Side-chain changes in a nanobody modelled against Bacteroides CorA

The starting design is a 116-residue nanobody (VHH) that sits against strands and adjoining loops of the magnesium and cobalt transport protein CorA from Bacteroides. The target sequence may represent a single domain.

Target sequence: MEKENKILIFRTSITQRRDIKRIGELLAEFPQIDKWNVDFEDWEKILRIECRDISALEISEVLRNNHIFATELE

Starting nanobody: QLQLVESGGGLVQAGGSLRLSCTASGSTGLMGWFRQGPGKEREFVAVINRSGDRTYYVDSVKGRFTISRDNAKNTLYLQMNSLKSEDTAVYYCAAAASGSSALSYWGKGTRVTVSS

In silico complex, binder last:
């Protein structure tokens, strides 16, 4: 079982394509993140993150501290 | 330990349809489909929330694929219509455990081949 390798999916508050670059800069601080993608064309600006050994809370807190609000898709 | 088993893959001509199923061994939260085509990295296809009222698709399948779920049967579906050769891939079911939003459980995949 690959309990450590997971995909997190968030709805985000971003409104501009330049916010995607800022998300990338923030996520680059986490070696636990293997890849990420933002689908800007979706209404909810979906952020998908492939990662291990990091929680959705840890990611969302870093984004929030930088004024990007992300909520897990439930 | 949550287990996922996909079925429904096969050979189909372009323009045709297939319906994929994925049965989970227990209750799940978020569920989704991913695929890996020949020589490509695994890519996202679609995701559906626990209640089934919110769905999200990759642009290349919007209007052609429909994700749905039946929680009484612990089963996820993917209805694939208007199939194209670029849809040829192994399709993987992914799920979060109940009470979690992390897609951390994966099936072994089911192969879909679209011939021209």
């Amino acid at each position: 079982m690959e309990k450590e390798n997971k995909i997190l999916i968030f709805r985000t508050s971003i409104t501009q394509r330049r916010d995607i670059k800022r998300i990338g800069e923030l996520l680059a601080e986490f070696p636990q993140i293997d890849k990420w993608n933002v689908d800007f064309e979706d209404w909810e600006k979906i952020l998908r993150i492939e990662c291990r050994d990091i929680s959705a809370l840890e990611i969302s807190e870093v984004l929030r501290n930088n004024h990007i609000f992300a909520t897990e898709l439930e | 330990q949550l287990q996922l088993v996909e079925s429904g893959g096969g050979l189909v001509q372009a323009g045709g349809s297939l319906r994929l199923s994925c049965t989970a061994s227990g209750s799940t939260g978020l569920m989704g489909w991913f695929r890996q085509g020949p020589g490509k990295e695994r890519e996202f296809v679609a995701v559906i929330n626990r209640s089934g009222d919110r769905t999200y698709y990759v642009d290349s399948v919007k209007g052609r694929f429909t994700i749905s779920r039946d929680n009484a049967k612990n089963t996820l579906y993917l209805q694939m219509n208007s199939l194209k050769s670029e849809d040829t891939a192994v399709y993987y079911c992914a799920a979060a455990a109940s009470g979690s939003s992390a897609l951390s459980y994966w099936g072994k995949g089911t192969r879909v081949t679209v011939s021209s």

All structures and effects described here are computed, not measured. Numbering runs sequentially along each chain and follows no antibody scheme.

Nanobody F34, L103 and W106 gather around target I7, with which L103 also forms a main-chain hydrogen bond. Nanobody L30 and V47 cover target I9, and Y56 lies against target D42 and I46. Salt bridges join nanobody E41, R42 and R54 to target K35, E50 and E44, respectively. Each design changes the best nanobody so far, called the parent, and is compared with it.

Design 1. L103W is predicted to weaken binding greatly. Leucine rests on target I7 where the two backbones pair, whereas the tryptophan variant cannot be placed reliably. The indole may be too bulky for this site.

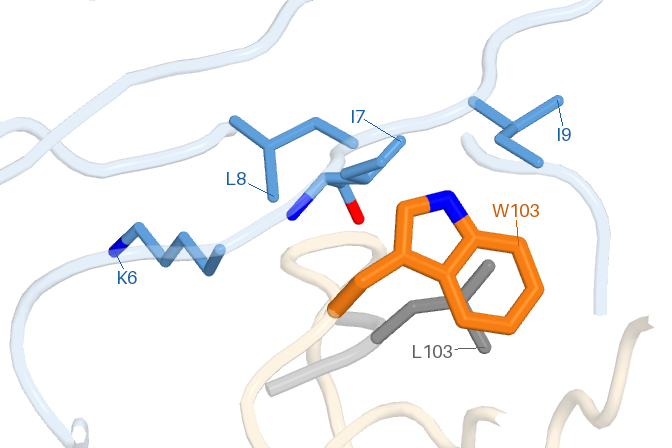
L103W is overlaid on the parent's pose beside target K6, I7, L8 and I9, with the old side chain gray, the new one orange and target residues blue. The close-ups each come from a single predicted structure, whose polar contacts are dashed; the text follows the consensus of the predictions, so the two can differ.

Design 2. With S101I+Y105R, predicted affinity falls. In the parent, S101 touches target E72 and Y105 has no lasting partner. The variant's position is uncertain, and the two effects cannot be separated.

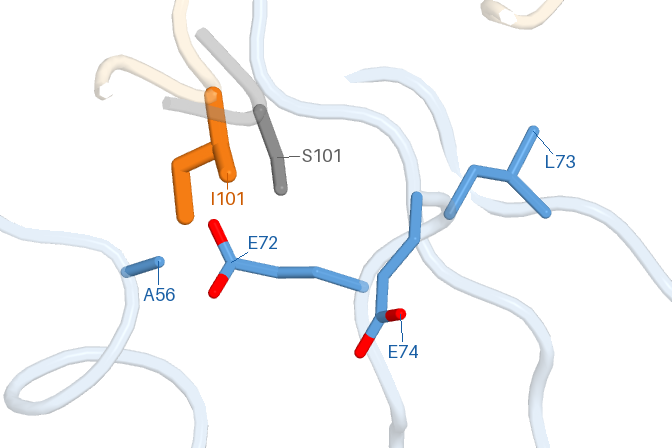
S101I is shown near target E72, L73 and E74.

Design 3. L30M+S104H makes the modelled interaction much weaker. Nanobody L30 had covered target I9 and L73, while S104 only grazed target E2, N5 and K6. No dependable arrangement emerges for the variant. Methionine may fit the hydrophobic patch less well, but the histidine could also be responsible.

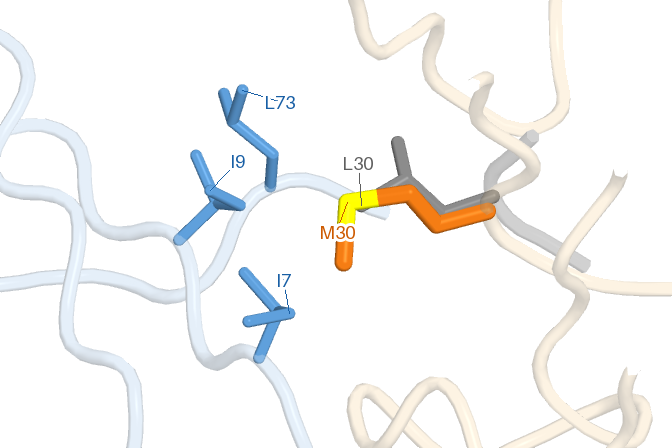
L30M is shown with target I7, I9 and L73.

Design 4. T55A leaves predicted affinity essentially unchanged. Neither residue consistently reaches the target, which suggests that the threonine side chain is dispensable. Nanobody N49 stops packing against target E74 at no evident cost. The starting design remains the parent.

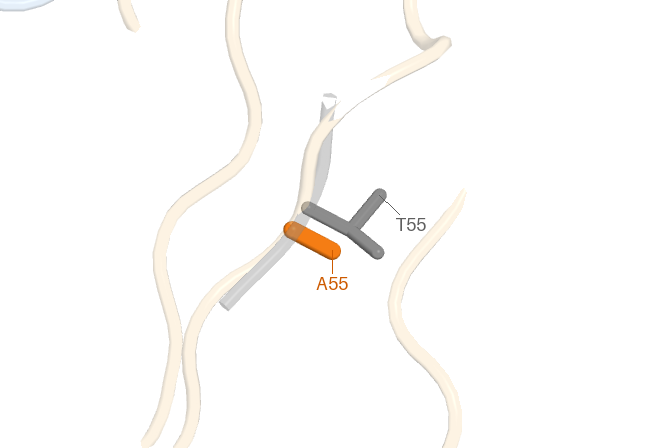
T55A is shown, with no target residue near enough to draw.

Design 5. Predicted affinity falls sharply with S101Q+L103G. The replaced residues had met target E72 and I7, respectively, and the variant has no well-defined placement. Glycine removes the hydrophobic side chain and may loosen the paired backbone, although a cost from glutamine cannot be excluded.

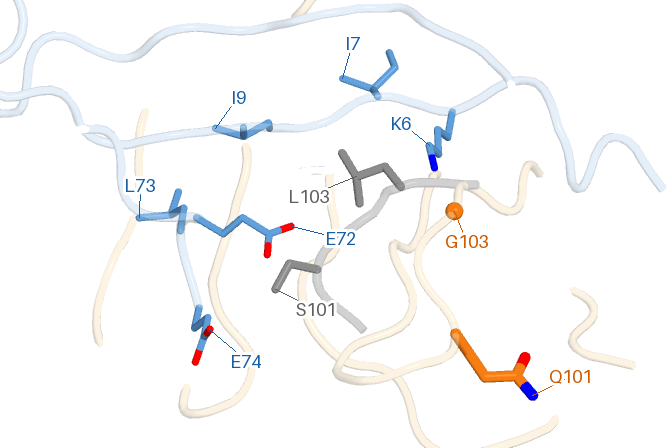
S101Q+L103G is overlaid on the parent's pose near target I7, I9 and E72.

Design 6. For L103Q+Y105L, the modelled interaction gets far weaker, and no binding geometry is clearly preferred. Of the original pair, only L103 steadily engaged the target, so putting a polar amide beside target I7 is the likelier cause.

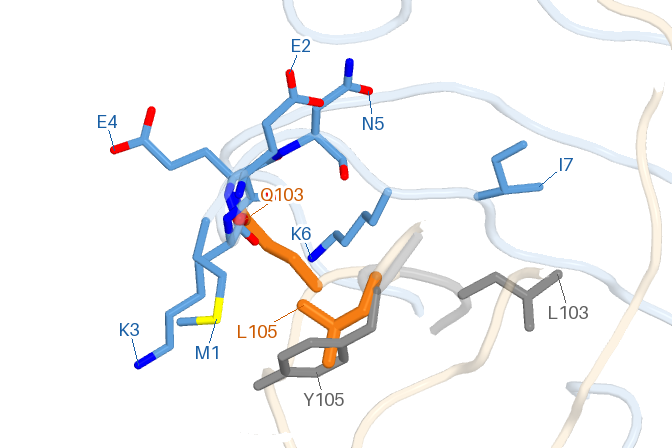
L103Q+Y105L is overlaid on the parent's pose beside target residues M1 through I7.

Design 7. With T55R, predicted affinity rises. Arginine, like threonine, makes no persistent contact, but neighbouring nanobody R54 now leans on target L73. The benefit may be indirect, through a shift in the loop or added positive charge near an acidic surface. T55R is carried forward.

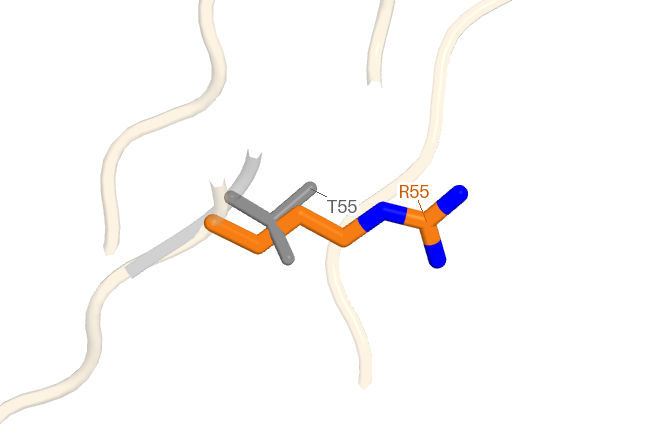
T55R is shown, with no target residue within drawing range.

Design 8. V47L is predicted to weaken binding. Both side chains touch target I9. Nanobody R42 gains a backbone hydrogen bond to target K35, but N49 loses its hydrogen bond and packing with target E74, and R54 leaves target L73. In this parent, the longer side chain may displace nearby contacts.

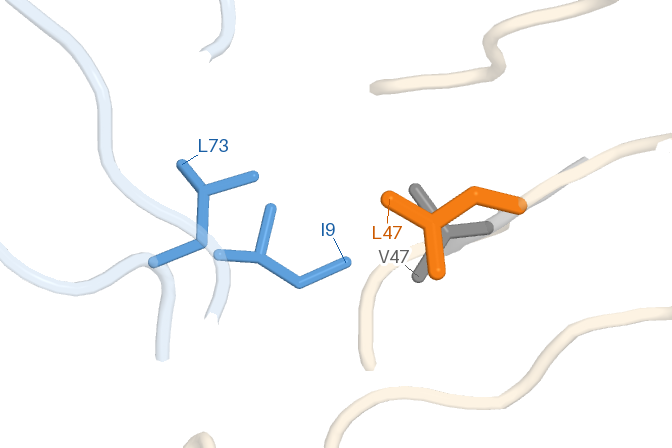
V47L is shown with target I9 and L73.

Design 9. S101D+L103V causes a large fall in predicted affinity. In the parent, S101 hydrogen-bonds to target E72 and L103 pairs with target I7; the variant cannot be positioned with confidence. Aspartate could repel the glutamate, and the shorter valine could cover I7 less well.

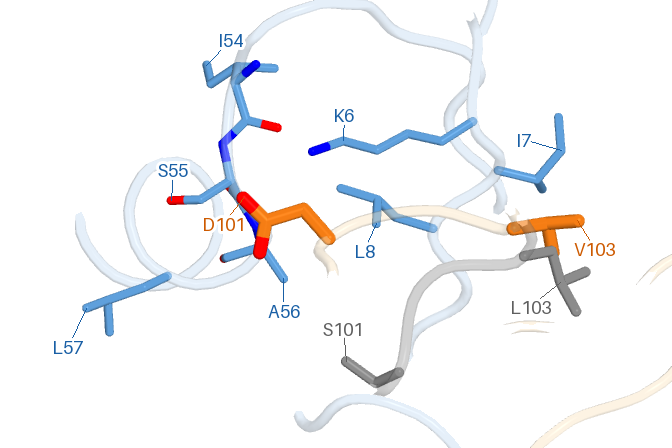
S101D+L103V is overlaid on the parent's pose near target K6, I7, L8 and A56.

Design 10. With V47L+Y56H, the modelled interaction gets much stronger. The parent's Y56 lay against target D42, E44, I46 and L73 and hydrogen-bonded to E44. Histidine keeps these contacts, adds packing on target W43, and hydrogen-bonds to D42 and W43 as well. Nanobody L47 stays on target I9, which L103 now also reaches, and R55 gains a backbone hydrogen bond to target W43. Only Y56H separates this design from design 8, so histidine accounts for the gain in this background. Its compact ring, able to donate and accept hydrogen bonds, probably fits the acidic loop more closely. Both changes are carried forward.

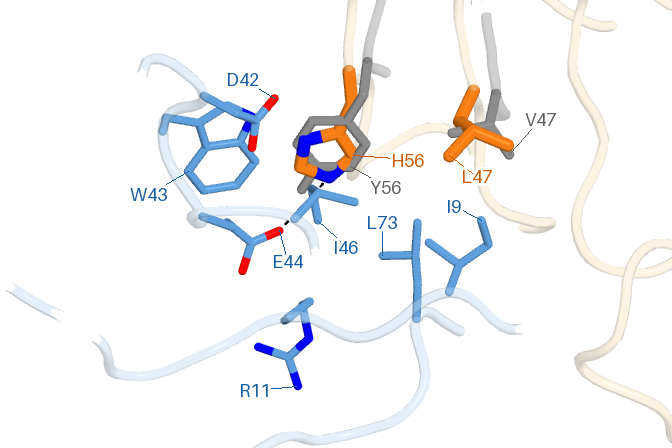
V47L+Y56H is shown with target I9, D42, W43, E44, I46 and L73.

Design 11. Predicted affinity falls steeply with S101F. Serine both touched and hydrogen-bonded to target E72, whereas phenylalanine lies against target E72 and E74 without that bond. Target L73 also trades contact with nanobody H56 for L47. A nonpolar ring seems a poor substitute for a hydroxyl beside these carboxylates.

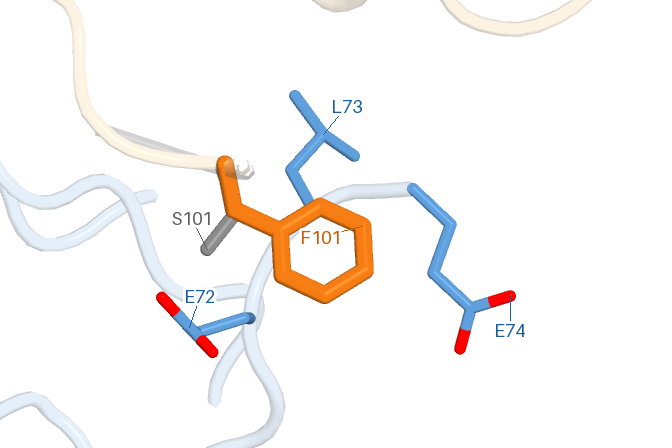
S101F is shown with target E72, L73 and E74.

Design 12. H56L+Y105H is predicted to weaken binding substantially. Leucine retains packing on target D42 and I46, but its side chain cannot form histidine's hydrogen bonds. Nanobody N49 and R54 also lose packing, though R42 gains a backbone hydrogen bond to target K35. Position 105 has no stable contact before or after, which points to H56L as the probable cause.

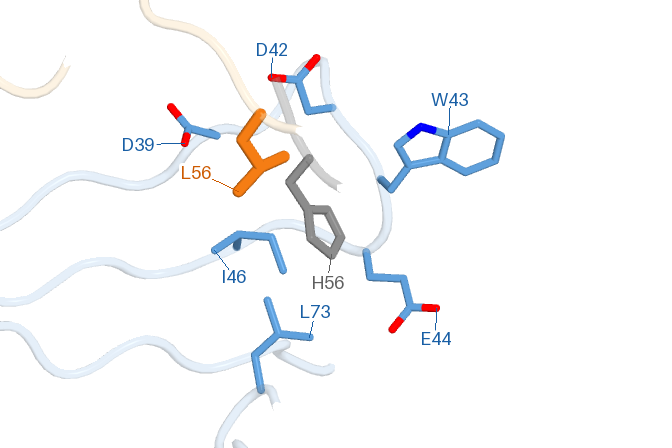
H56L is shown with target D42, W43, E44 and I46.

Design 13. L47F makes the modelled interaction far weaker. Phenylalanine extends beyond target I9 to I46 and L73, and nanobody S101 gains a hydrogen bond to the L73 backbone. However, nanobody L30, N49 and R54 lose packing on target L73, E74 and R11, respectively. The ring appears to win its contacts by crowding out others.

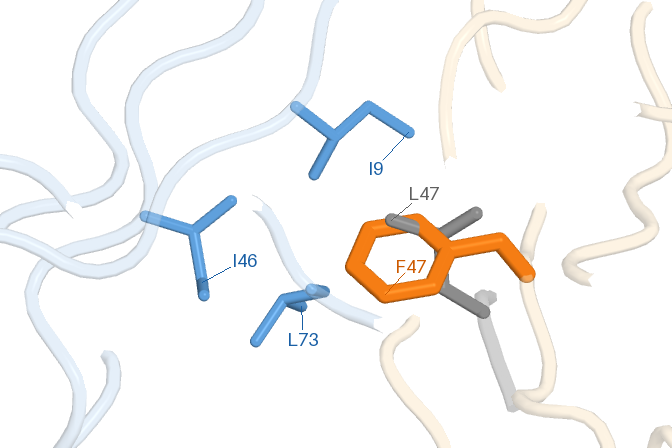
L47F is shown with target I9, I46 and L73.

Design 14. With L30N+H56D, predicted affinity falls a long way, and no reliable complex is obtained. Asparagine puts a polar group where leucine covered target I9 and L73, while aspartate puts a negative charge where histidine bonded to target D42 and E44. Either mismatch could explain the loss.

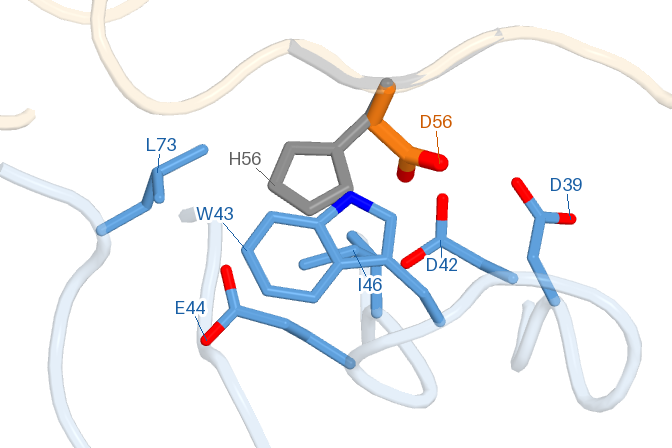
H56D is overlaid on the parent's pose near target D39, D42, W43 and E44.

Design 15. H56Y+S98G is predicted to weaken binding markedly. Tyrosine keeps the hydrogen bond to target E44 but loses those to D42 and W43, and nanobody N49 and R54 lose packing. Neither residue at position 98 steadily meets the target. The result fits a preference for histidine at 56, although glycine may have its own cost.

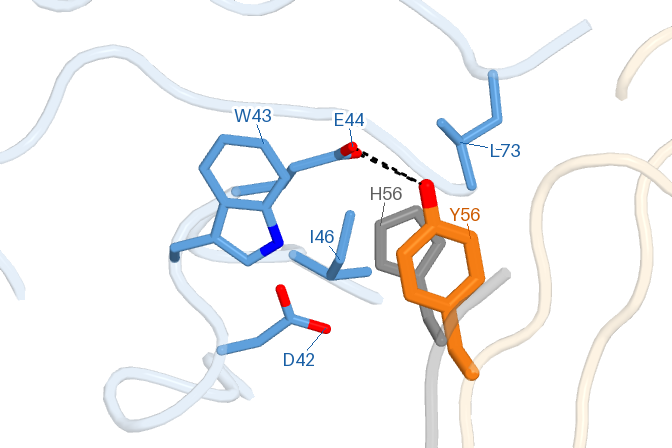
H56Y is shown with target D42, W43, E44, I46 and L73.

Design 16. The modelled interaction gets much weaker with R55I+H56G. Both original residues hydrogen-bonded to target W43, and the variant's placement is unresolved. Removing the histidine ring is a plausible cause, but the lost arginine may matter too.

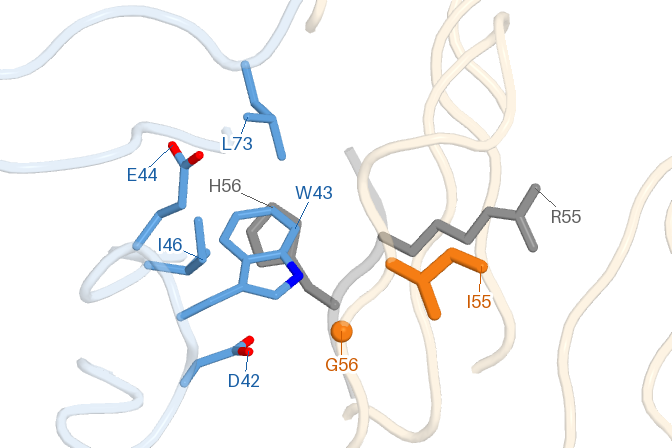
R55I+H56G is overlaid on the parent's pose near target D42, W43 and E44.

The best design overall is design 10, which carries V47L+T55R+Y56H. Its predicted affinity is far above that of the start, and its interface is modelled with moderate confidence.

Final nanobody: QLQLVESGGGLVQAGGSLRLSCTASGSTGLMGWFRQGPGKEREFVALINRSGDRRHYVDSVKGRFTISRDNAKNTLYLQMNSLKSEDTAVYYCAAAASGSSALSYWGKGTRVTVSS

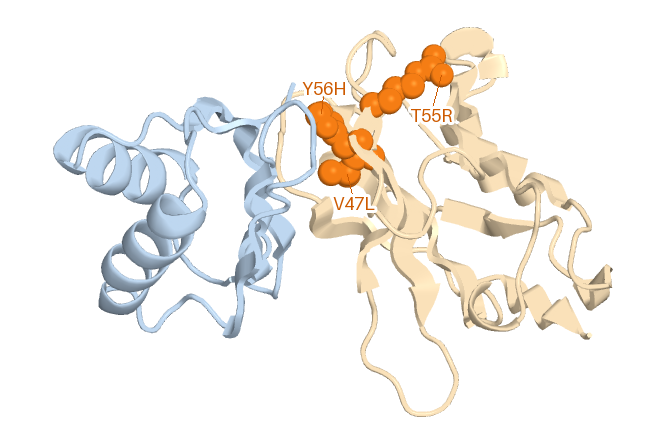
The final complex is shown with the target pale blue, the nanobody pale orange and the side chains from V47L+T55R+Y56H as orange spheres.

The predictions favor a binder that covers the hydrophobic patch of target I7, I9 and L73 while hydrogen-bonding to the target's D42–E44 loop. The clearest preference is for histidine at nanobody position 56. Arginine helps at 55, apparently indirectly, and a small hydroxyl side chain at 101 suits target E72. Leucine is favored at nanobody 103 and, on less direct evidence, at 30. Position 47 takes a modest aliphatic side chain, though leucine succeeds only alongside H56 and is not shown to be better than valine. The aromatic contacts with target I7 and the salt bridges persist in the final design, but their importance is untested. The predictions argue against bulky aromatics at nanobody 47, 101 and 103. Designs with paired changes also caution against shortening 103, making 30 or 103 polar, and placing acidic residues at 56 or 101, opposite the target's carboxylates.